Side-chain replacements in a minibinder against a FemAB family protein

The binder covered a surface of the Anaerococcus hydrogenalis FemAB family protein made up of an exposed strand, the helix that follows it, and a neighboring patch rich in tyrosines. The last strand of the 74-residue binder lay along the exposed target strand, while one of its loops reached across the patch.

Target sequence: MGYAFRSVCDPIHSFTQPRYNMIIDLSLGDEEKIFENFSSKGRYNIRKSIKAGIETKIETNEKTLDDFYQLTEIMAKRQGITYRPKEYHKRLVENYGCKIFLSYYEGEVLCSSIVVPYKDSLTYLYAASSNEKRNKMPNYNMLWEEVKYGVKNGYKSLDLGGVFSLDKKDGLYRYKEHFCHPNKYTAYIGELDVVYDRDLYEKFLITK

Starting binder sequence: MKRIRILSPKGEIVSVIIDDDRTAYIEDEDGERMPVDPDIEVPEGGVRVQPFYPDPDDEKPIFLRIFLPRRVIQ

Structure prediction before any mutation:
Amino acid sequence: MGYAFRSVCDPIHSFTQPRYNMIIDLSLGDEEKIFENFSSKGRYNIRKSIKAGIETKIETNEKTLDDFYQLTEIMAKRQGITYRPKEYHKRLVENYGCKIFLSYYEGEVLCSSIVVPYKDSLTYLYAASSNEKRNKMPNYNMLWEEVKYGVKNGYKSLDLGGVFSLDKKDGLYRYKEHFCHPNKYTAYIGELDVVYDRDLYEKFLITK
Amino acid sequence: MKRIRILSPKGEIVSVIIDDDRTAYIEDEDGERMPVDPDIEVPEGGVRVQPFYPDPDDEKPIFLRIFLPRRVIQ
């Protein structure tokens, strides 16, 4: 058994994870106080989504899993990225108590996320969007419902997942920082690989 | 068996337990364990662990990646 370490100072490779996870602090336990801590733009966009008639529901079943998967396919093709098979998401939902959030406009699903609970934390694990009707702010409505769900159920944090930089030029950071105001995040300083098979490990690094 | 202790972003001690058969667990400071699952990347209090397989059908991982958080941020 051997070890390999890569620091935050090393180049980012295709196998590197984002160096920061953005965190919403739910410890106040009060929806109104947490809402007032969001950025002014975040609050405005949430209110805009409500006024526009966006509705977000929490409904975890085979149909809503299919809806999430279809949005994932649309998003992955748009971005030119790979995606997990449907059975992966089914196992995720069945085995880890995950919740599926879906945002609708006039019966059409526009975006969806899978949120996983663990102890006093929630994680915004996967999200997908058709990119339809973006000006109605369906993703803002969805995230607000996730925050409210977390507060109602006694969770202390909502992890929004990773960004590679804390720079407003990064679209994920620009979106996520609205809800983590003032900025709260987990920073990673590196990756420690516990190597079981050195020869296969070296081959893995070469191929990706 | 090997135990790697990591200070979580919340200031809790989280252990990565590795058995001789390469089975891995995340153990919290109360001794409660969650197995490391190759299909699920669920952070244990901000500590992330991911096994890597060269082939989806392989029974044993070739390495385990531990994502090391910055303890000072807490």
């Amino acid at each position: 058994m051997g070890y390999a370490f890569r620091s935050v100072c090393d180049p980012i490779h295709s196998f590197t994870q984002p160096r920061y996870n953005m965190i919403i602090d739910l410890s106040l336990g009060d929806e109104e106080k947490i809402f007032e801590n969001f950025s002014s733009k975040g609050r405005y966009n949430i209110r805009k989504s409500i006024k526009a008639g966006i509705e977000t529901k929490i409904e975890t079943n085979e149909k809503t899993l299919d809806d999430f998967y279809q949005l994932t396919e649309i998003m992955a093709k748009r971005q030119g990225i790979t995606y997990r098979p449907k059975e992966y998401h089914k196992r995720l939902v069945e085995n880890y108590g995950c919740k599926i959030f879906l945002s609708y406009y006039e019966g059409e699903v526009l975006c969806s996320s899978i949120v996983v609970p663990y102890k006093d934390s929630l994680t915004y694990l996967y999200a997908a969007s058709s990119n339809e009707k973006r000006n109605k702010m369906p993703n803002y409505n969805m995230l607000w419902e996730e925050v409210k769900y977390g507060v109602k159920n006694g969770y202390k944090s909502l992890d929004l997942g990773g960004v590679f930089s804390l720079d407003k030029k990064d679209g994920l950071y620009r979106y996520k920082e609205h809800f983590c105001h003032p900025n709260k995040y987990t920073a990673y300083i590196g990756e420690l690989d516990v190597v079981y098979d050195r020869d296969l490990y070296e081959k893995f690094l070469i191929t990706k | 068996m090997k135990r790697i202790r990591i200070l979580s972003p919340k200031g809790e001690i989280v252990s990565v337990i590795i058995d001789d058969d390469r089975t891995a667990y995340i153990e919290d400071e109360d001794g409660e364990r969650m197995p490391v699952d190759p299909d699920i990347e669920v952070p244990e209090g901000g500590v992330r662990v991911q096994p890597f397989y060269p082939d989806p059908d392989d029974e044993k991982p070739i390495f385990l990646r531990i994502f090391l958080p910055r303890r000072v941020i807490q």

Nothing was measured in the laboratory, so every structure and outcome here was computed. Each mutant was made from the running best and compared with it. Replaced residues belong to the binder, and the partners they touch belong to the target.

1. The first mutant combined D39→G and I62→M. Loop residue D39 had formed a salt bridge with target R91 and touched Y88, while I62, in the last strand, had rested against L200 and F204. The mutant was predicted to bind more tightly and became the running best. G39 kept a backbone hydrogen bond to Y88 but gave up the salt bridge. M62 retained both hydrophobic partners and the backbone bonds to Y196 and D197, and binder P54 gained contact with L200. A flexible methionine may have fitted this helix face better, or glycine may have eased the loop, but neither replacement was tested alone.

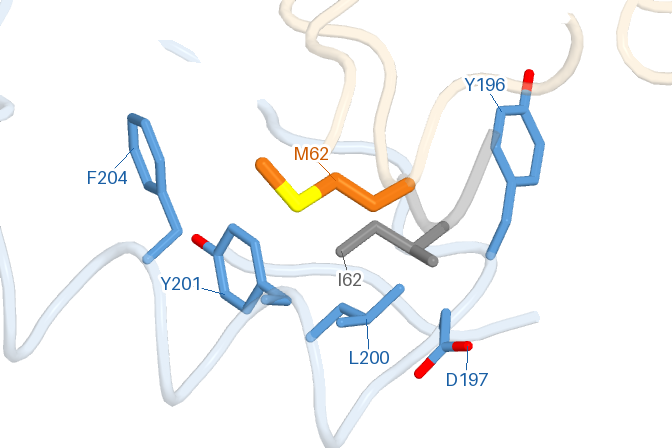
I62→M beside target L200 and F204, with the old side chain in gray, the new one in orange and target residues in blue. The close-ups each come from a single predicted structure, whose polar contacts are dashed; the description keeps to bonds found in a majority of the models.

2. I40→L altered a loop residue that lay against target L92 and Y96. The predicted binding was unchanged, and the running best stayed. Leucine reached the same partners, suggesting that this hydrophobic patch accepted either branching pattern.

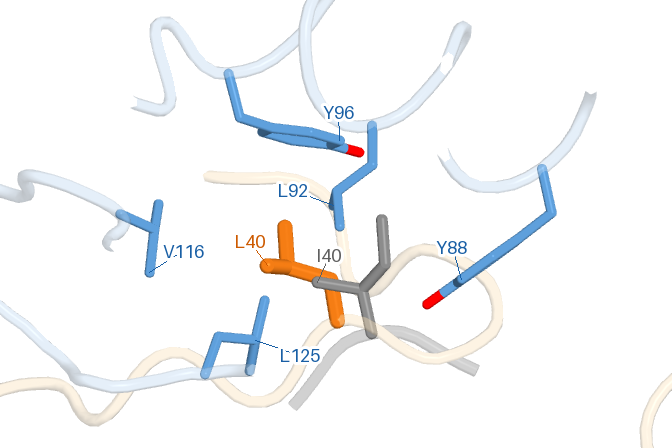
I40→L among target Y88, L92, Y96 and V116.

3. D37→N removed the charge from a loop residue that made a backbone hydrogen bond with target Y96. The computed effect on binding was neutral, and the replacement was not kept. N37 only grazed Y96, so the original bond probably contributed little.

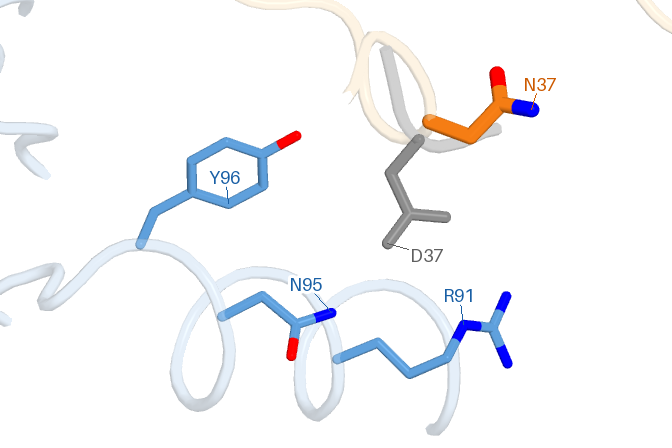
D37→N near target R91, N95 and Y96.

4. R22→S shortened a third-strand side chain that leaned against target Y196. Owing to this replacement, the modelled complex weakened greatly. S22 still touched Y196 and even gained a backbone hydrogen bond with it, so the contacts alone did not explain the loss. Arginine can lay its long chain and flat, charged tip over an aromatic ring, which serine may have been too small to imitate.

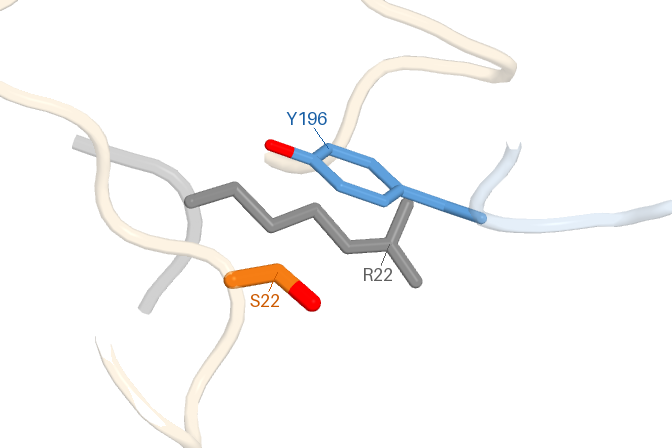
R22→S next to target Y196.

5. This mutant paired I18→V with P69→D. I18, in the second strand, had touched target V194 and Y196, and P69 had skimmed the stretch from T186 to I189. Predicted binding worsened. V18 kept Y196 but exchanged V194 for M1, and D69 touched T186. Binder M62 also lost its backbone bonds to Y196 and D197. The strand pairing may have loosened at that end, although the cause could not be assigned to either replacement.

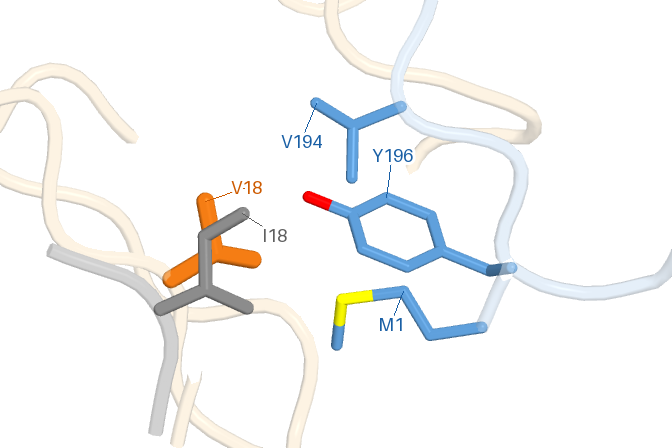
I18→V with target M1, V194 and Y196.

6. L64→V trimmed a last-strand residue that paired its backbone with target V194 and set its side chain against Y196. Introducing valine decreased the predicted affinity. V64 preserved both interactions, but binder P61 lost contact with Y196 and M62 lost its backbone bond to that residue. Leucine's extra reach probably helped to seat the tyrosine among its neighbors.

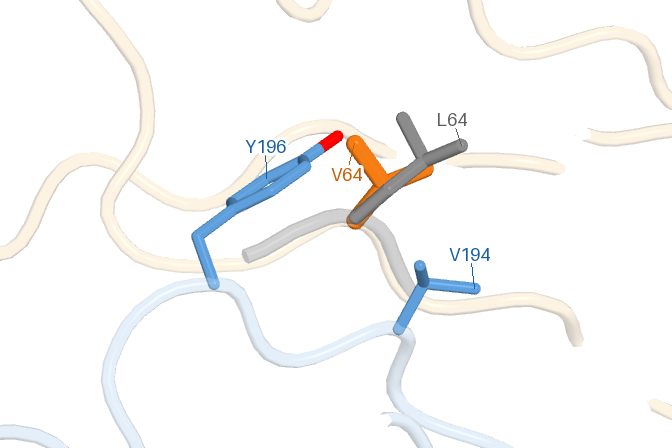
L64→V beside target V194 and Y196.

7. L64→K placed a positive charge at the same site, where leucine had met target V194 and Y196. This mutant was predicted to bind far more weakly than the running best. K64 kept both partners, but the binder shifted on the target and its I18 parted from Y196. Length alone was apparently insufficient, and a charged tip probably suited these nonpolar surroundings poorly.

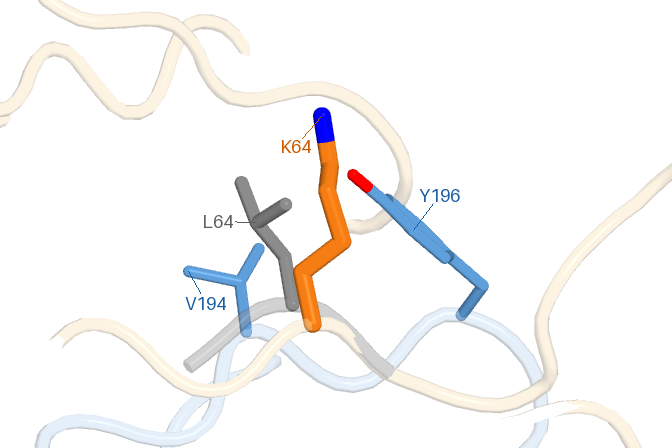
L64→K beside target V194 and Y196.

8. I40→P put a rigid ring in the loop where isoleucine had touched target L92 and Y96. The binding prediction fell below that of the running best. P40 held Y96 but no longer reached L92, and binder M62 lost its backbone bond to D197. Since leucine had been tolerated, the position seemed to need a side chain long enough to span the patch, though proline may also have distorted the loop.

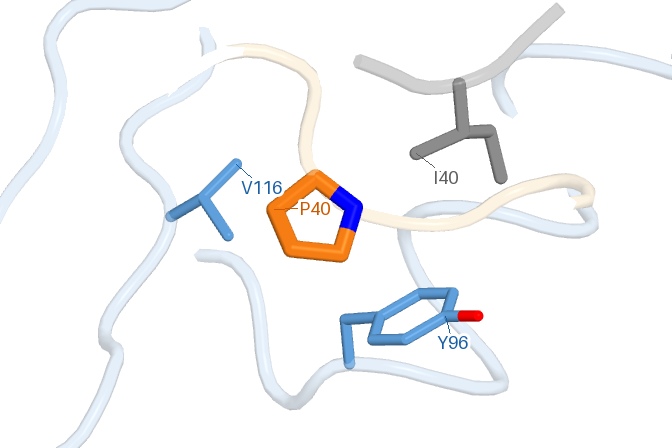
I40→P near target Y96 and V116, with the old binder laid onto the new pose.

9. R22→E and Q50→F were introduced together. R22 had rested against target Y196, whereas Q50, in the fifth strand, had only brushed Q17 and R84. The computed effect was severely detrimental. The binder could not be placed reliably, so no new contacts could be read. Losing arginine had already been costly, but harm from the phenylalanine could not be excluded.

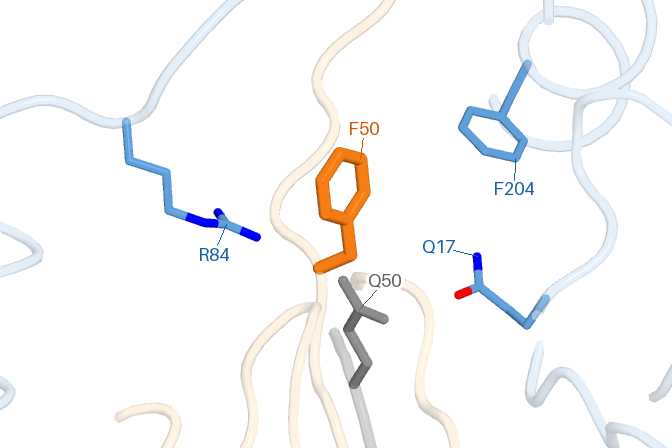
Q50→F near target Q17, R84 and F204, with the mutant laid onto the earlier design's pose.

10. G39→N was combined with L64→V. G39 had made a backbone hydrogen bond to target Y88, and L64 had contacted V194 and Y196. With both changes, the modelled complex weakened sharply. N39 lost its bond, while V64 kept its pairing with V194 but left Y196, as did binder I18 and P61. The loss exceeded that from L64→V alone, suggesting that asparagine added a penalty, at least in this combination.

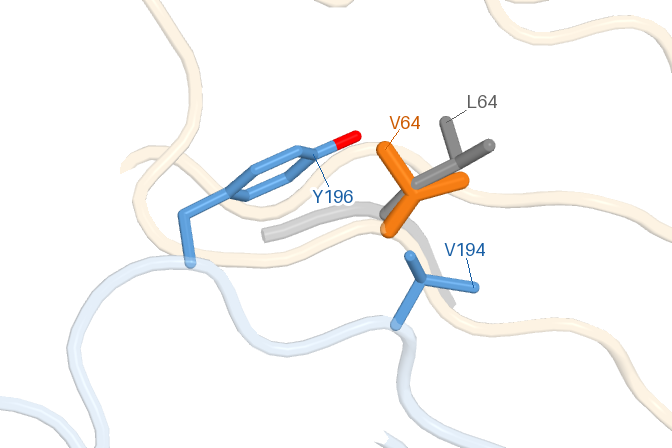
L64→V, from the double mutant, with target V194 and Y196.

11. The next mutant carried R22→V and E41→D. R22 had lain against target Y196, and loop residue E41 had made only glancing contact with Q17 and L125. Predicted binding worsened greatly. V22 found no lasting partner, D41 remained peripheral, and binder I18 lost Y196. The result again fitted a need for arginine at position 22, although the replacements were not separated.

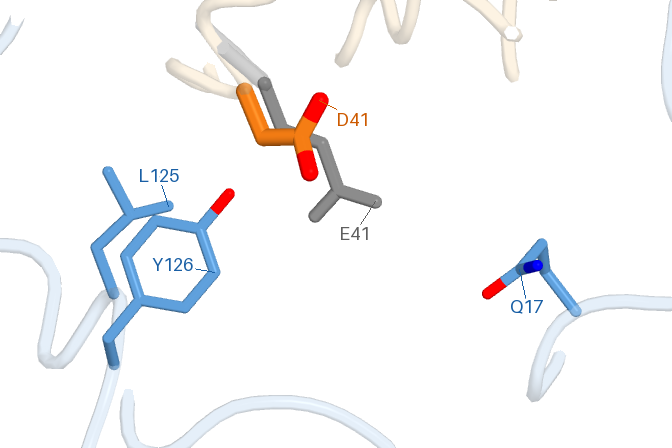
E41→D near target Q17, L125 and Y126.

12. E44→V replaced a loop glutamate that, in the running best, only skirted target Y118, S121 and S157. Introducing valine increased the predicted affinity, and this mutant became the running best. V44 settled against Y118. Binder D28 and D37 gained hydrogen bonds to Y118 and Y96, respectively, and D30 formed a salt bridge with K119. A compact nonpolar group probably suited the tyrosine ring better than a poorly engaged carboxylate.

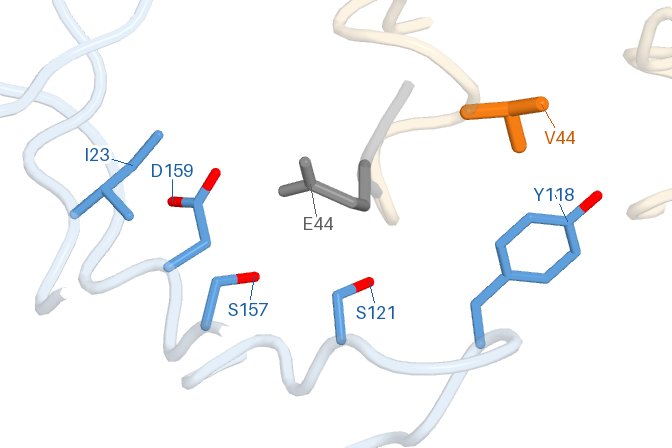
E44→V among target Y118, S121 and S157.

13. E32→N was paired with I66→S. E32, in the fourth strand, had formed a salt bridge with target K119, while I66 had met L192 through both backbone and side chain. The mutant was predicted to bind much more weakly, and no dependable binding arrangement emerged. Removing the charge pair, stripping a hydrophobic side chain from the paired strand, or both could have been responsible.

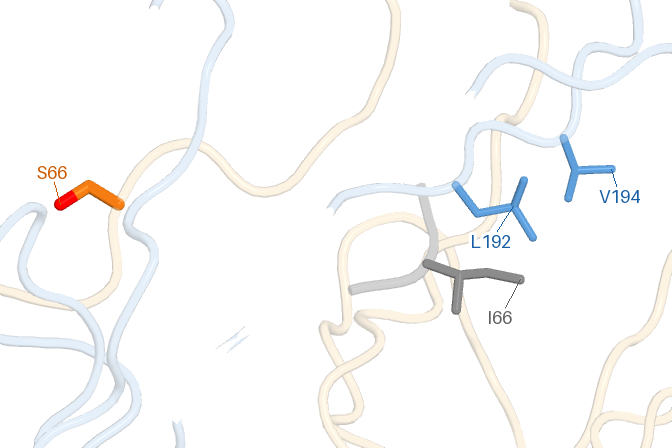
I66→S beside target L192 and V194, with the mutant laid onto the earlier design's pose.

14. V44→M lengthened the side chain resting against target Y118. The binding prediction declined relative to the running best. M44 still touched Y118, but binder D37 lost its close packing with Y96. As glutamate had also done less well than valine, the site seemed to favor compactness as well as nonpolar character.

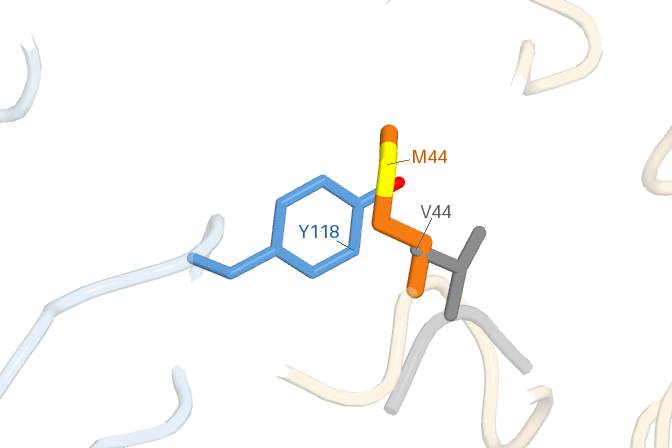
V44→M against target Y118.

15. L64→E and F67→W both fell in the last strand. L64 had contacted target V194 and Y196, and F67 had lain against Q17, Y188 and E191. The computed effect was detrimental. E64 kept its partners, W67 lost E191, and binder V42 parted from V116. A charge at position 64 may again have been unwelcome, but its effect could not be distinguished from that of the larger ring.

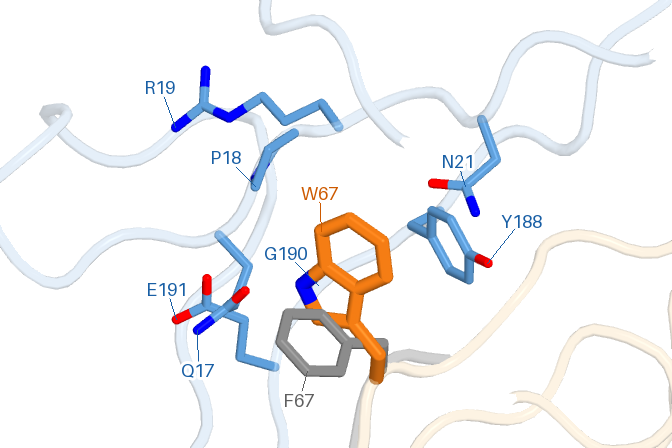
F67→W among target Q17, Y188 and E191.

16. F63→L was combined with P69→W. F63 had nestled among target D193, V195, Y201 and F204, and P69 had touched Y188. Owing to this pair, the modelled complex weakened greatly. L63 lost V195, while W69 spread onto Q17, T186 and A187. Farther away, binder I18 lost Y196 and P35 lost Y96. Either an underfilled site at position 63 or added bulk at 69 might have unsettled the interface.

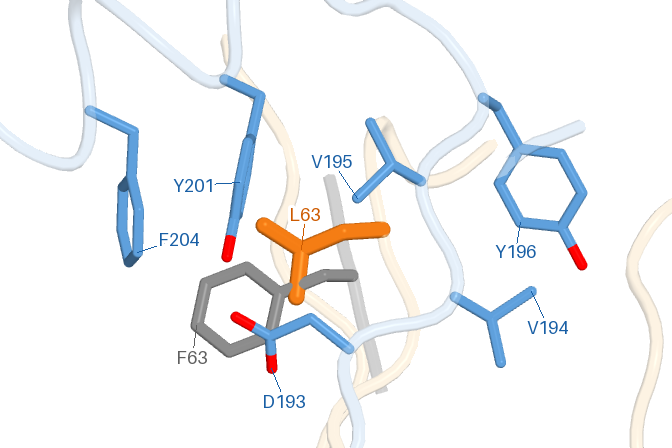
F63→L among target D193, V195, Y201 and F204.

The best design overall was mutant 12, which carried D39→G, E44→V and I62→M. It was predicted to bind far better than the starting design, and its interface was modelled with confidence.

Final binder sequence: MKRIRILSPKGEIVSVIIDDDRTAYIEDEDGERMPVDPGIEVPVGGVRVQPFYPDPDDEKPMFLRIFLPRRVIQ

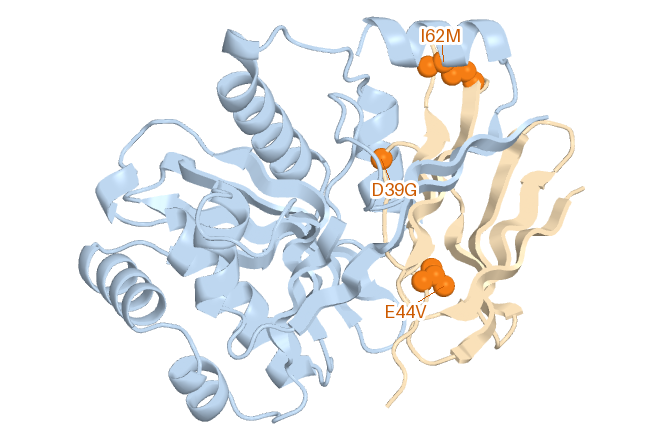
The whole final complex, with the target in pale blue, the binder in pale orange and the side chains that differ from the start as orange spheres.

For this target, the predictions favored a binder strand, residues 62 to 70, paired with the target backbone between A187 and D197. Along it, the best design set M62 and F63 against the helix bearing F204, R65 against the acidic E191 and D193, and I66 and L68 against L192, although none of these was tested alone. The clearest preferences surrounded target Y196, which was best served by arginine at binder position 22 and leucine at 64, with I18 alongside.

In the binder loop, the predictions favored isoleucine or leucine at 40 for target L92 and Y96, compact valine at 44 for Y118 and, less certainly, glycine at 39. Acidic binder residues faced target K119, while position 37 accepted aspartate or asparagine. The changes to avoid were loss of R22, a shorter or charged residue at 64, proline at 40 and a long side chain at 44. Replacements at 63, 66, 67 and 69 also warranted caution, though they had fared poorly only in combination with others.